# Side-chain swaps in a minibinder against 3799_t:CDS:1

The target was 3799_t:CDS:1, from Glomeromycetes.

Target sequence: MNDQISDSNSKPFPVTTRQSARVINGDHTEVLVLGFIDKILVIISQYGSIGSLIYATLEKSPAPLALSPTTASTPLLGIYPTLYQLYVNEIAQLIRNENQGEQRGVVVGLALKERAENEGTLGNTEVFENAMEMIKECKVW

Starting binder: QELRFAQEIIRQFREEVEDEEPSESELFKRFLRLLVYFIGKHYGLDDEEFEEFERMLERLVRRRRR

Predicted structure:
Amino acid sequence: MNDQISDSNSKPFPVTTRQSARVINGDHTEVLVLGFIDKILVIISQYGSIGSLIYATLEKSPAPLALSPTTASTPLLGIYPTLYQLYVNEIAQLIRNENQGEQRGVVVGLALKERAENEGTLGNTEVFENAMEMIKECKVW
Amino acid sequence: QELRFAQEIIRQFREEVEDEEPSESELFKRFLRLLVYFIGKHYGLDDEEFEEFERMLERLVRRRRR
Repeated sequence: MNDQISDSNSKPFPVTTRQSARVINGDHTEVLVLGFIDKILVIISQYGSIGSLIYATLEKSPAPLALSPTTASTPLLGIYPTLYQLYVNEIAQLIRNENQGEQRGVVVGLALKERAENEGTLGNTEVFENAMEMIKECKVW
Repeated sequence: QELRFAQEIIRQFREEVEDEEPSESELFKRFLRLLVYFIGKHYGLDDEEFEEFERMLERLVRRRRR
């Protein structure tokens, strides 16, 4: 039996879903986080497009070369520049810090404005910091 | 405000779940596949690249050891 939610806006949807949106320095920025039984999916998008998907593990720190404690990350699709690596590492660290028992793998979808990585350090920093706050608002861990 | 793109893909996913009632363990794979198809034109993937992605996805869906 599908037990309907008392509010009809959220039909019986078997996945925990959280969303947040802000305008950051004129750029509409949206975060979508989904909690599956075995994976967490974090999507950060500006203007509604998805540019890259990256997989990261939270627990098995056998990767000796990691720049951060998140260890291994694997690009699944699209580009994976240094800026995106910073996003993935920080997201994994944030989840680990808030719930050390969390063992689901994390998939990160990033669709930042194409010039965000070279539009100047201030723009990239503002988007990064705001995105992390938005992700904390959308925790499913 | 919410993601327009995300709202559309979530609506399509909800329809698929209602129609096929997949198991909880299949949901991530189905959603990610739908996501890639939805933006596949944006990535420009051909059939061979989609097959490679599917193999990678199969490995991810295999439950983490712990």

All structures and binding effects described here, however plausible, were computed rather than measured.

## The end of helix 2 and accompanying sites

Tyr43 to Phe with Leu60 to Tyr was predicted to be harmless, but the parent sequence was kept. Phe43 lost tyrosine's hydrogen bonds to the target backbone at Gly51 and Ser52 and lay along target residues Gly48 to Gly51. Tyr60 reached target Thr74 but lost a backbone hydrogen bond to Lys39.

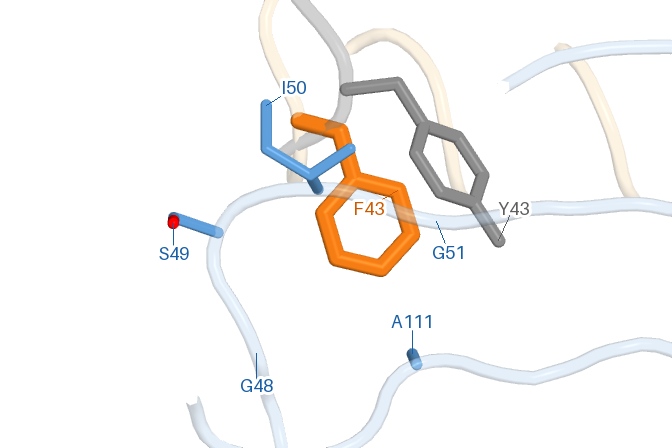
Tyr43 to Phe near target Gly48, Ile50 and Gly51, with the old binder overlaid on the new pose (old side chain gray, new orange, target residues blue). Dashes in these pictures mark polar contacts in a single prediction; the text counts only contacts that most of the models share.

Leu3 to Phe with Tyr43 to Arg outperformed the parent sequence in silico by a wide margin and replaced it. Leu3 had only grazed the target, whereas Phe3 rested on its Gln19, Ser20 and Ala21. Arg43 gave up tyrosine's hydrogen bonds and made only faint contact. The new aromatic packing was the likelier benefit, although neither swap was tested alone.

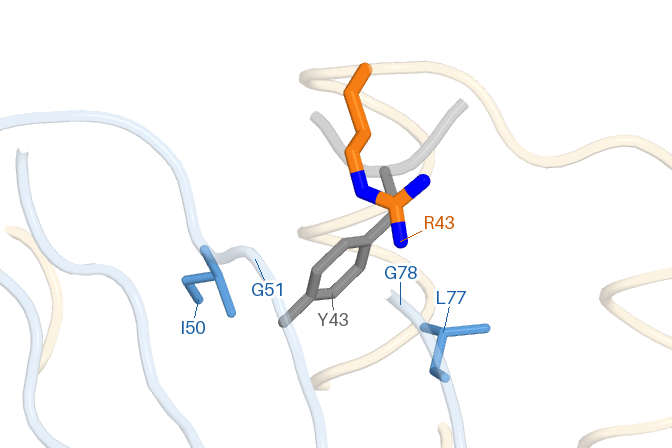
Tyr43 to Arg near target Ile50, Gly51 and Leu77, with the old binder overlaid on the new pose.

Phe31 to Asp with Arg43 to Lys was far inferior by the score, and the binder could not be placed reliably. Phe31 had covered target Leu34, Phe36 and Leu41. A charge on that nonpolar patch probably cost more than the conservative swap at 43.

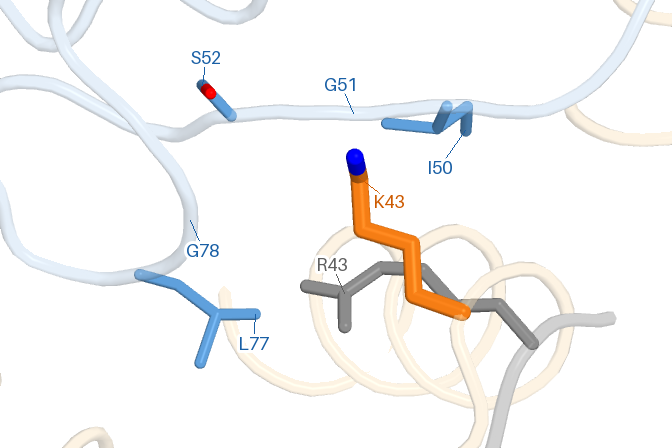
Arg43 to Lys near target Ile50, Gly51 and Leu77, with the variant overlaid on the earlier pose.

## The core of helix 2 and flanking segments

A variant combining Arg4 to Pro, Glu18 to Asp and Phe28 to Leu was expected to reduce affinity. Leu28 kept target Phe36 and Lys39 but lost Val107, suggesting that it filled the site less well. Positions 4 and 18 had little target contact before or after.

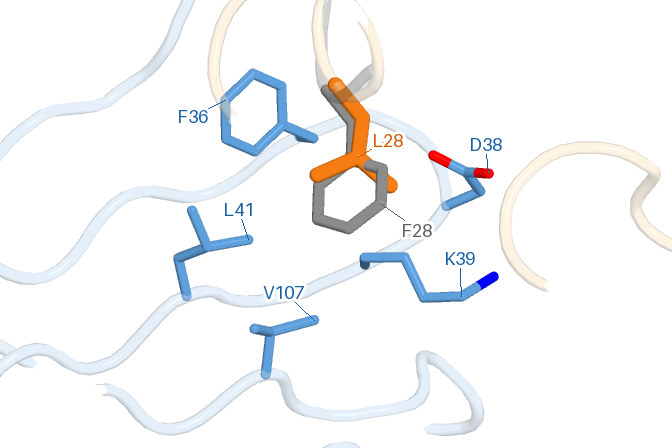
Phe28 to Leu among target Phe36, Lys39 and Val107.

Glu18 to Asp with Leu35 to Ile also underperformed in silico. Ile35 retained target Ile43 and Leu53 and added Ile50, while Asp18 brushed target Lys11, so the contacts did not explain the decline. Both new residues favor helices less than those they replaced, which may have mattered.

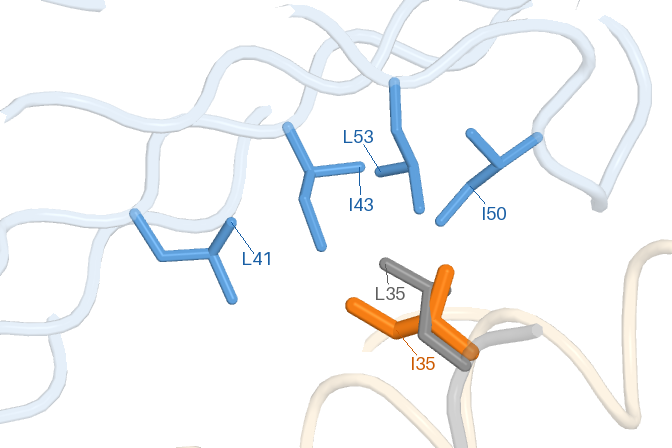
Leu35 to Ile beside target Ile43, Ile50 and Leu53.

Together, Phe28 to Gly, Leu45 to Asp and Arg62 to His were predicted to be very harmful. Gly28 left target Phe36, Lys39 and Val107 largely uncovered, and Asp45 lost leucine's contact with target Leu77. Position 62 stayed out of contact, so the lost hydrophobic packing was the probable cause.

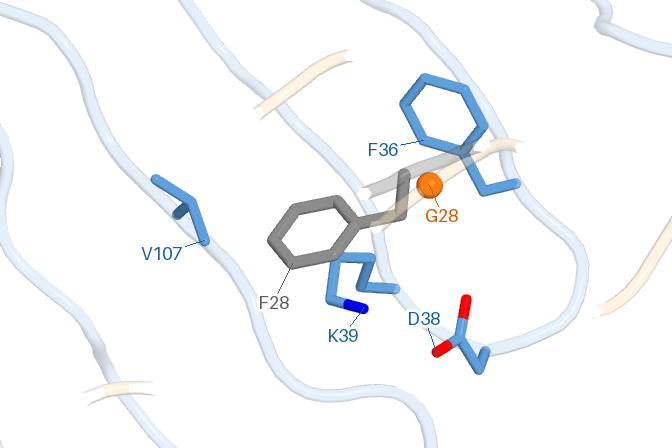
Phe28 to Gly near target Phe36, Lys39 and Val107.

The variant with Ala6 to His, Leu32 to Ile and Arg64 to Ile was much inferior by the score. His6 added hydrogen bonds to target Glu30 and Ser45, Ile32 shifted from target Leu53 to Leu41, and Ile64 met target Lys39 and Tyr55. However, binder Phe3 lost target Ala21, perhaps because the bulkier histidine displaced the start of helix 1.

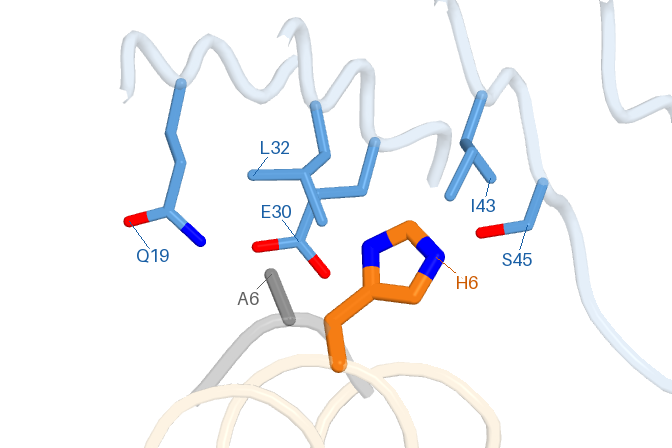
Ala6 to His among target Glu30, Leu32 and Ser45.

Arg4 to Lys, Leu45 to Ile and Arg65 to His left predicted affinity about the same, and the parent sequence stayed. Ile45 preserved the nonpolar contact with target Leu77, while neither Lys4 nor His65 engaged the target consistently.

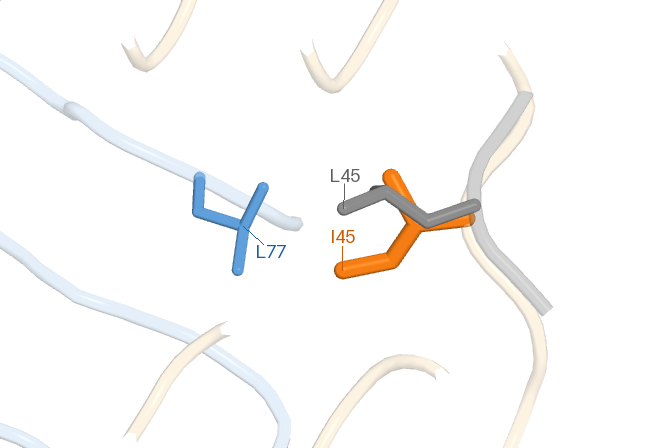
Leu45 to Ile beside target Leu77.

Combining Arg4 to Pro, Val17 to Met and Leu27 to Gln was predicted to be harmful. Pro4 and Met17 turned glancing contacts with target Glu30 and Pro14, respectively, into firmer ones. Gln27 kept target Phe36 but lost Pro14 and Val15, so a polar side chain may have suited this nonpolar spot poorly.

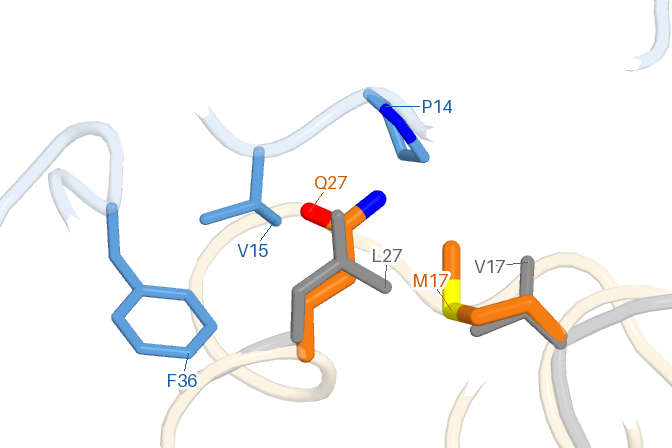
Leu27 to Gln and Val17 to Met near target Pro14, Val15 and Phe36.

Phe28 to Tyr with Arg65 to Gln underperformed badly in silico. Tyr28 kept phenylalanine's partners and added target Leu41, and position 65 remained out of contact. The contacts offered no explanation, although burying a hydroxyl without a hydrogen-bond partner could have been costly.

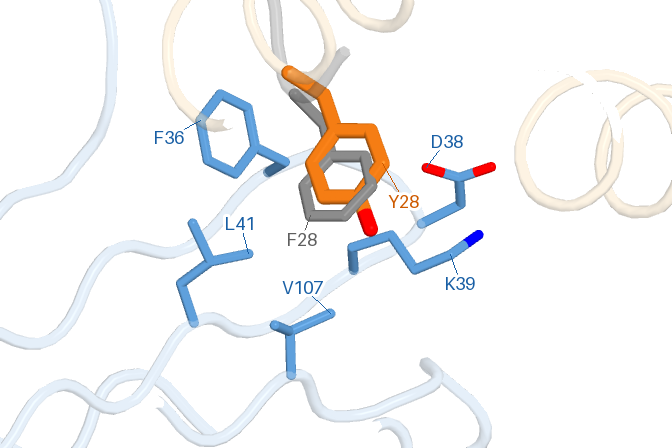
Phe28 to Tyr among target Phe36, Lys39, Leu41 and Val107.

## Helix 1 and the N-terminus

Phe5 to Asn with Phe31 to Met was expected to reduce affinity sharply, and no dependable binding mode emerged. The variant lacked both the ring against target Ile43 and Ile50 and the ring over target Leu34, Phe36 and Leu41. Either loss could have been responsible.

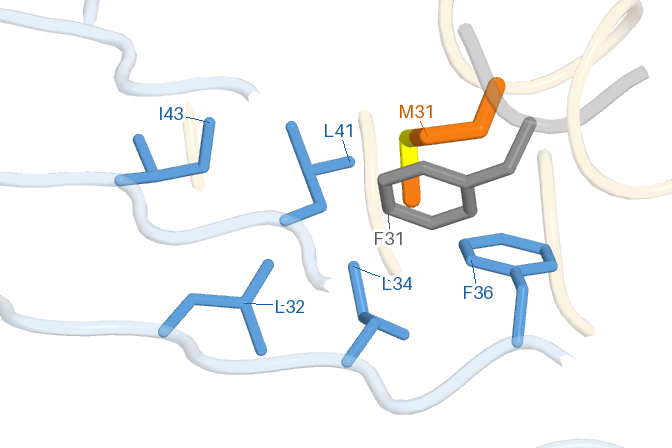
Phe31 to Met near target Leu34, Phe36 and Leu41.

Glu2 to Phe, Phe5 to Gly and Glu18 to Pro together were far inferior by the score, again with an uncertain pose. Glu2 and Glu18 had offered little contact, but glycine removed the Phe5 ring. Glycine and proline may also have destabilized helix 1.

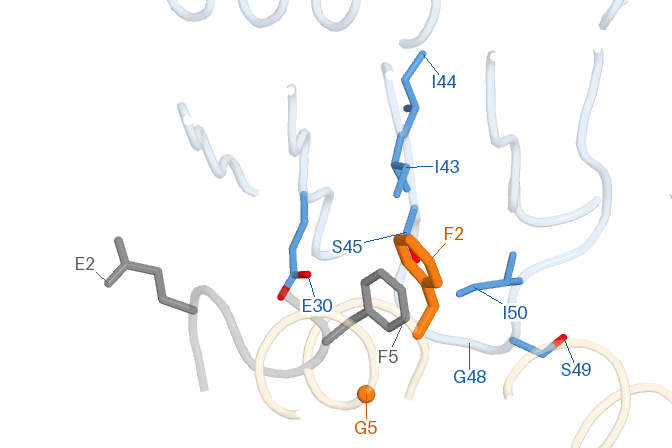
Glu2 to Phe and Phe5 to Gly near target Glu30, Ile43 and Ile50, with the variant overlaid on the earlier pose.

A variant carrying Ala6 to Leu, Arg14 to Ile and Phe28 to His was predicted to be severely harmful and could not be positioned with confidence. Leucine may have crowded target Leu32, where alanine had fitted, and histidine brought polarity to the site by target Phe36 and Val107. The swap also removed the arginine that had rested on target Phe13.

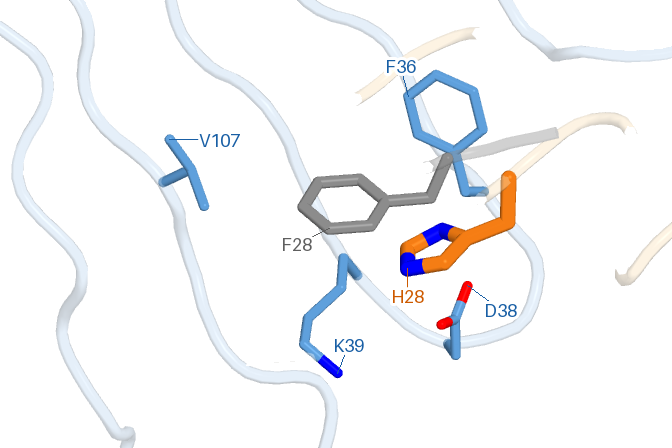
Phe28 to His near target Phe36, Lys39 and Val107, with the variant overlaid on the earlier pose.

Ala6 to Gly with Arg14 to Gln scored about level with the parent sequence, which was retained. Gly6 traded packing against target Leu32 for a backbone hydrogen bond to Glu30. Gln14 stayed on target Phe13 and hydrogen-bonded to the backbone of Pro12.

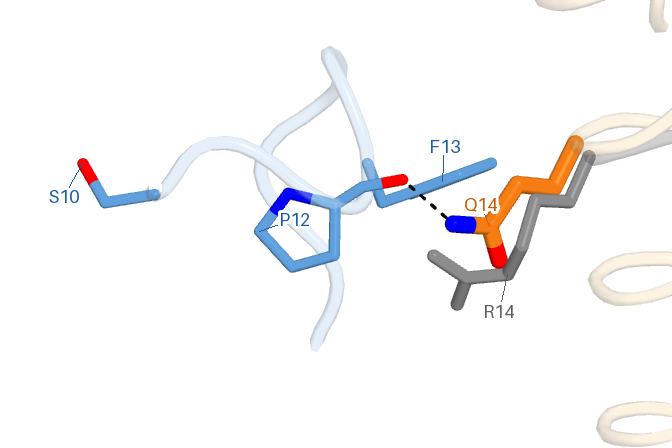
Arg14 to Gln beside target Pro12 and Phe13.

Glu2 to Pro, Arg4 to Pro and Ala6 to Thr were jointly expected to enhance affinity, and this variant became the parent sequence. Thr6 kept alanine's contact with target Leu32 while adding hydrogen bonds to Gln19 and Glu30. Where contact had been faint, Pro2 made a backbone hydrogen bond to target His28 and Pro4 lay against Glu30. The prolines may have stiffened the N-terminus, but Pro4 had also appeared in inferior variants, and no swap could be credited alone.

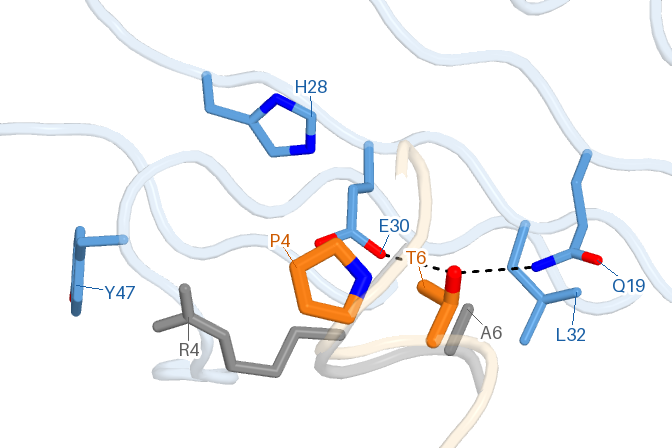
Ala6 to Thr and Arg4 to Pro near target Gln19, Glu30 and Leu32.

Phe5 to Tyr, Glu18 to Pro and Leu60 to Tyr together underperformed heavily in silico. Tyr5 left target Ser49 and Ile50 for a more polar surface including His28, Glu30 and Gln46. Pro18 lost a faint contact with target Lys11 and may have distorted helix 1. Tyr60 hydrogen-bonded to target Thr74 and, having been tolerated earlier, was the less likely cause.

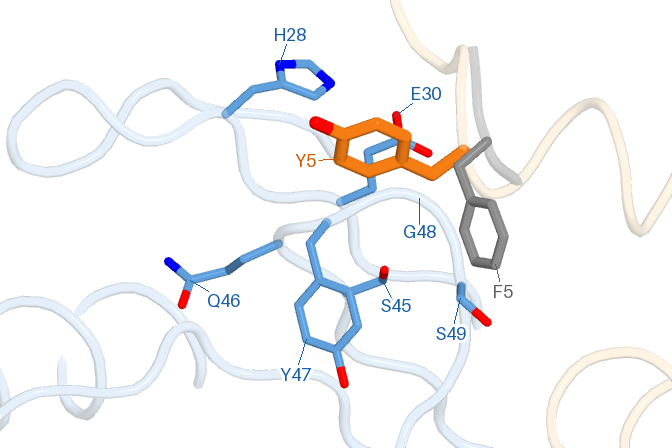
Phe5 to Tyr among target His28, Glu30, Ser45 and Gln46.

## The interface as a whole

The best design carried Glu2 to Pro, Leu3 to Phe, Arg4 to Pro, Ala6 to Thr and Tyr43 to Arg. It was far superior to the starting binder by the score, and its interface was modelled with confidence.

Final binder: QPFPFTQEIIRQFREEVEDEEPSESELFKRFLRLLVYFIGKHRGLDDEEFEEFERMLERLVRRRRR

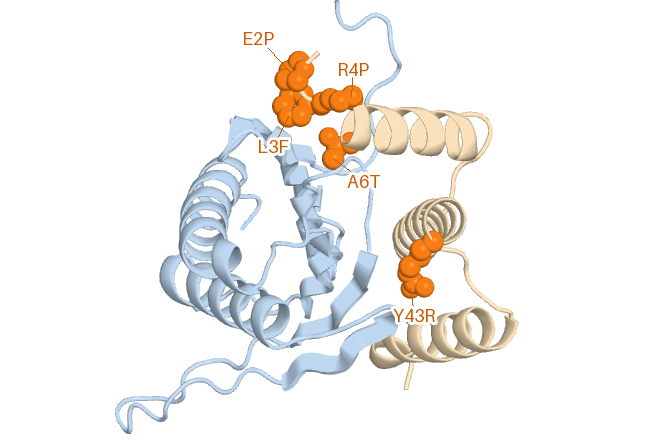
The final complex, with the target pale blue, the binder pale orange and the changed side chains as orange spheres.

The predictions favored a hydrophobic face on helix 2, with binder Leu27, Phe28, Phe31 and Leu35 covering target Pro14, Phe36, Val107, Leu34, Leu41 and Ile43. They also favored an aliphatic residue at binder position 45 against target Leu77. At the N-terminus, the preferred design placed Phe3 on target Gln19 to Ala21 and Phe5 by target Ile50. Prolines at 2 and 4 accompanied a small, hydrogen-bonding threonine at 6, next to target Gln19 and Glu30. Tyrosine's hydrogen bonds at binder position 43 appeared dispensable.

Every variant that replaced binder Phe5, Phe28 or Phe31 scored worse, even with tyrosine at 5 or 28. The predictions also disfavored variants with bulky residues at 6, polar ones at 27 or 45, isoleucine at 35, or aspartate or proline at 18. Because swaps always came in groups, these preferences remained inferences.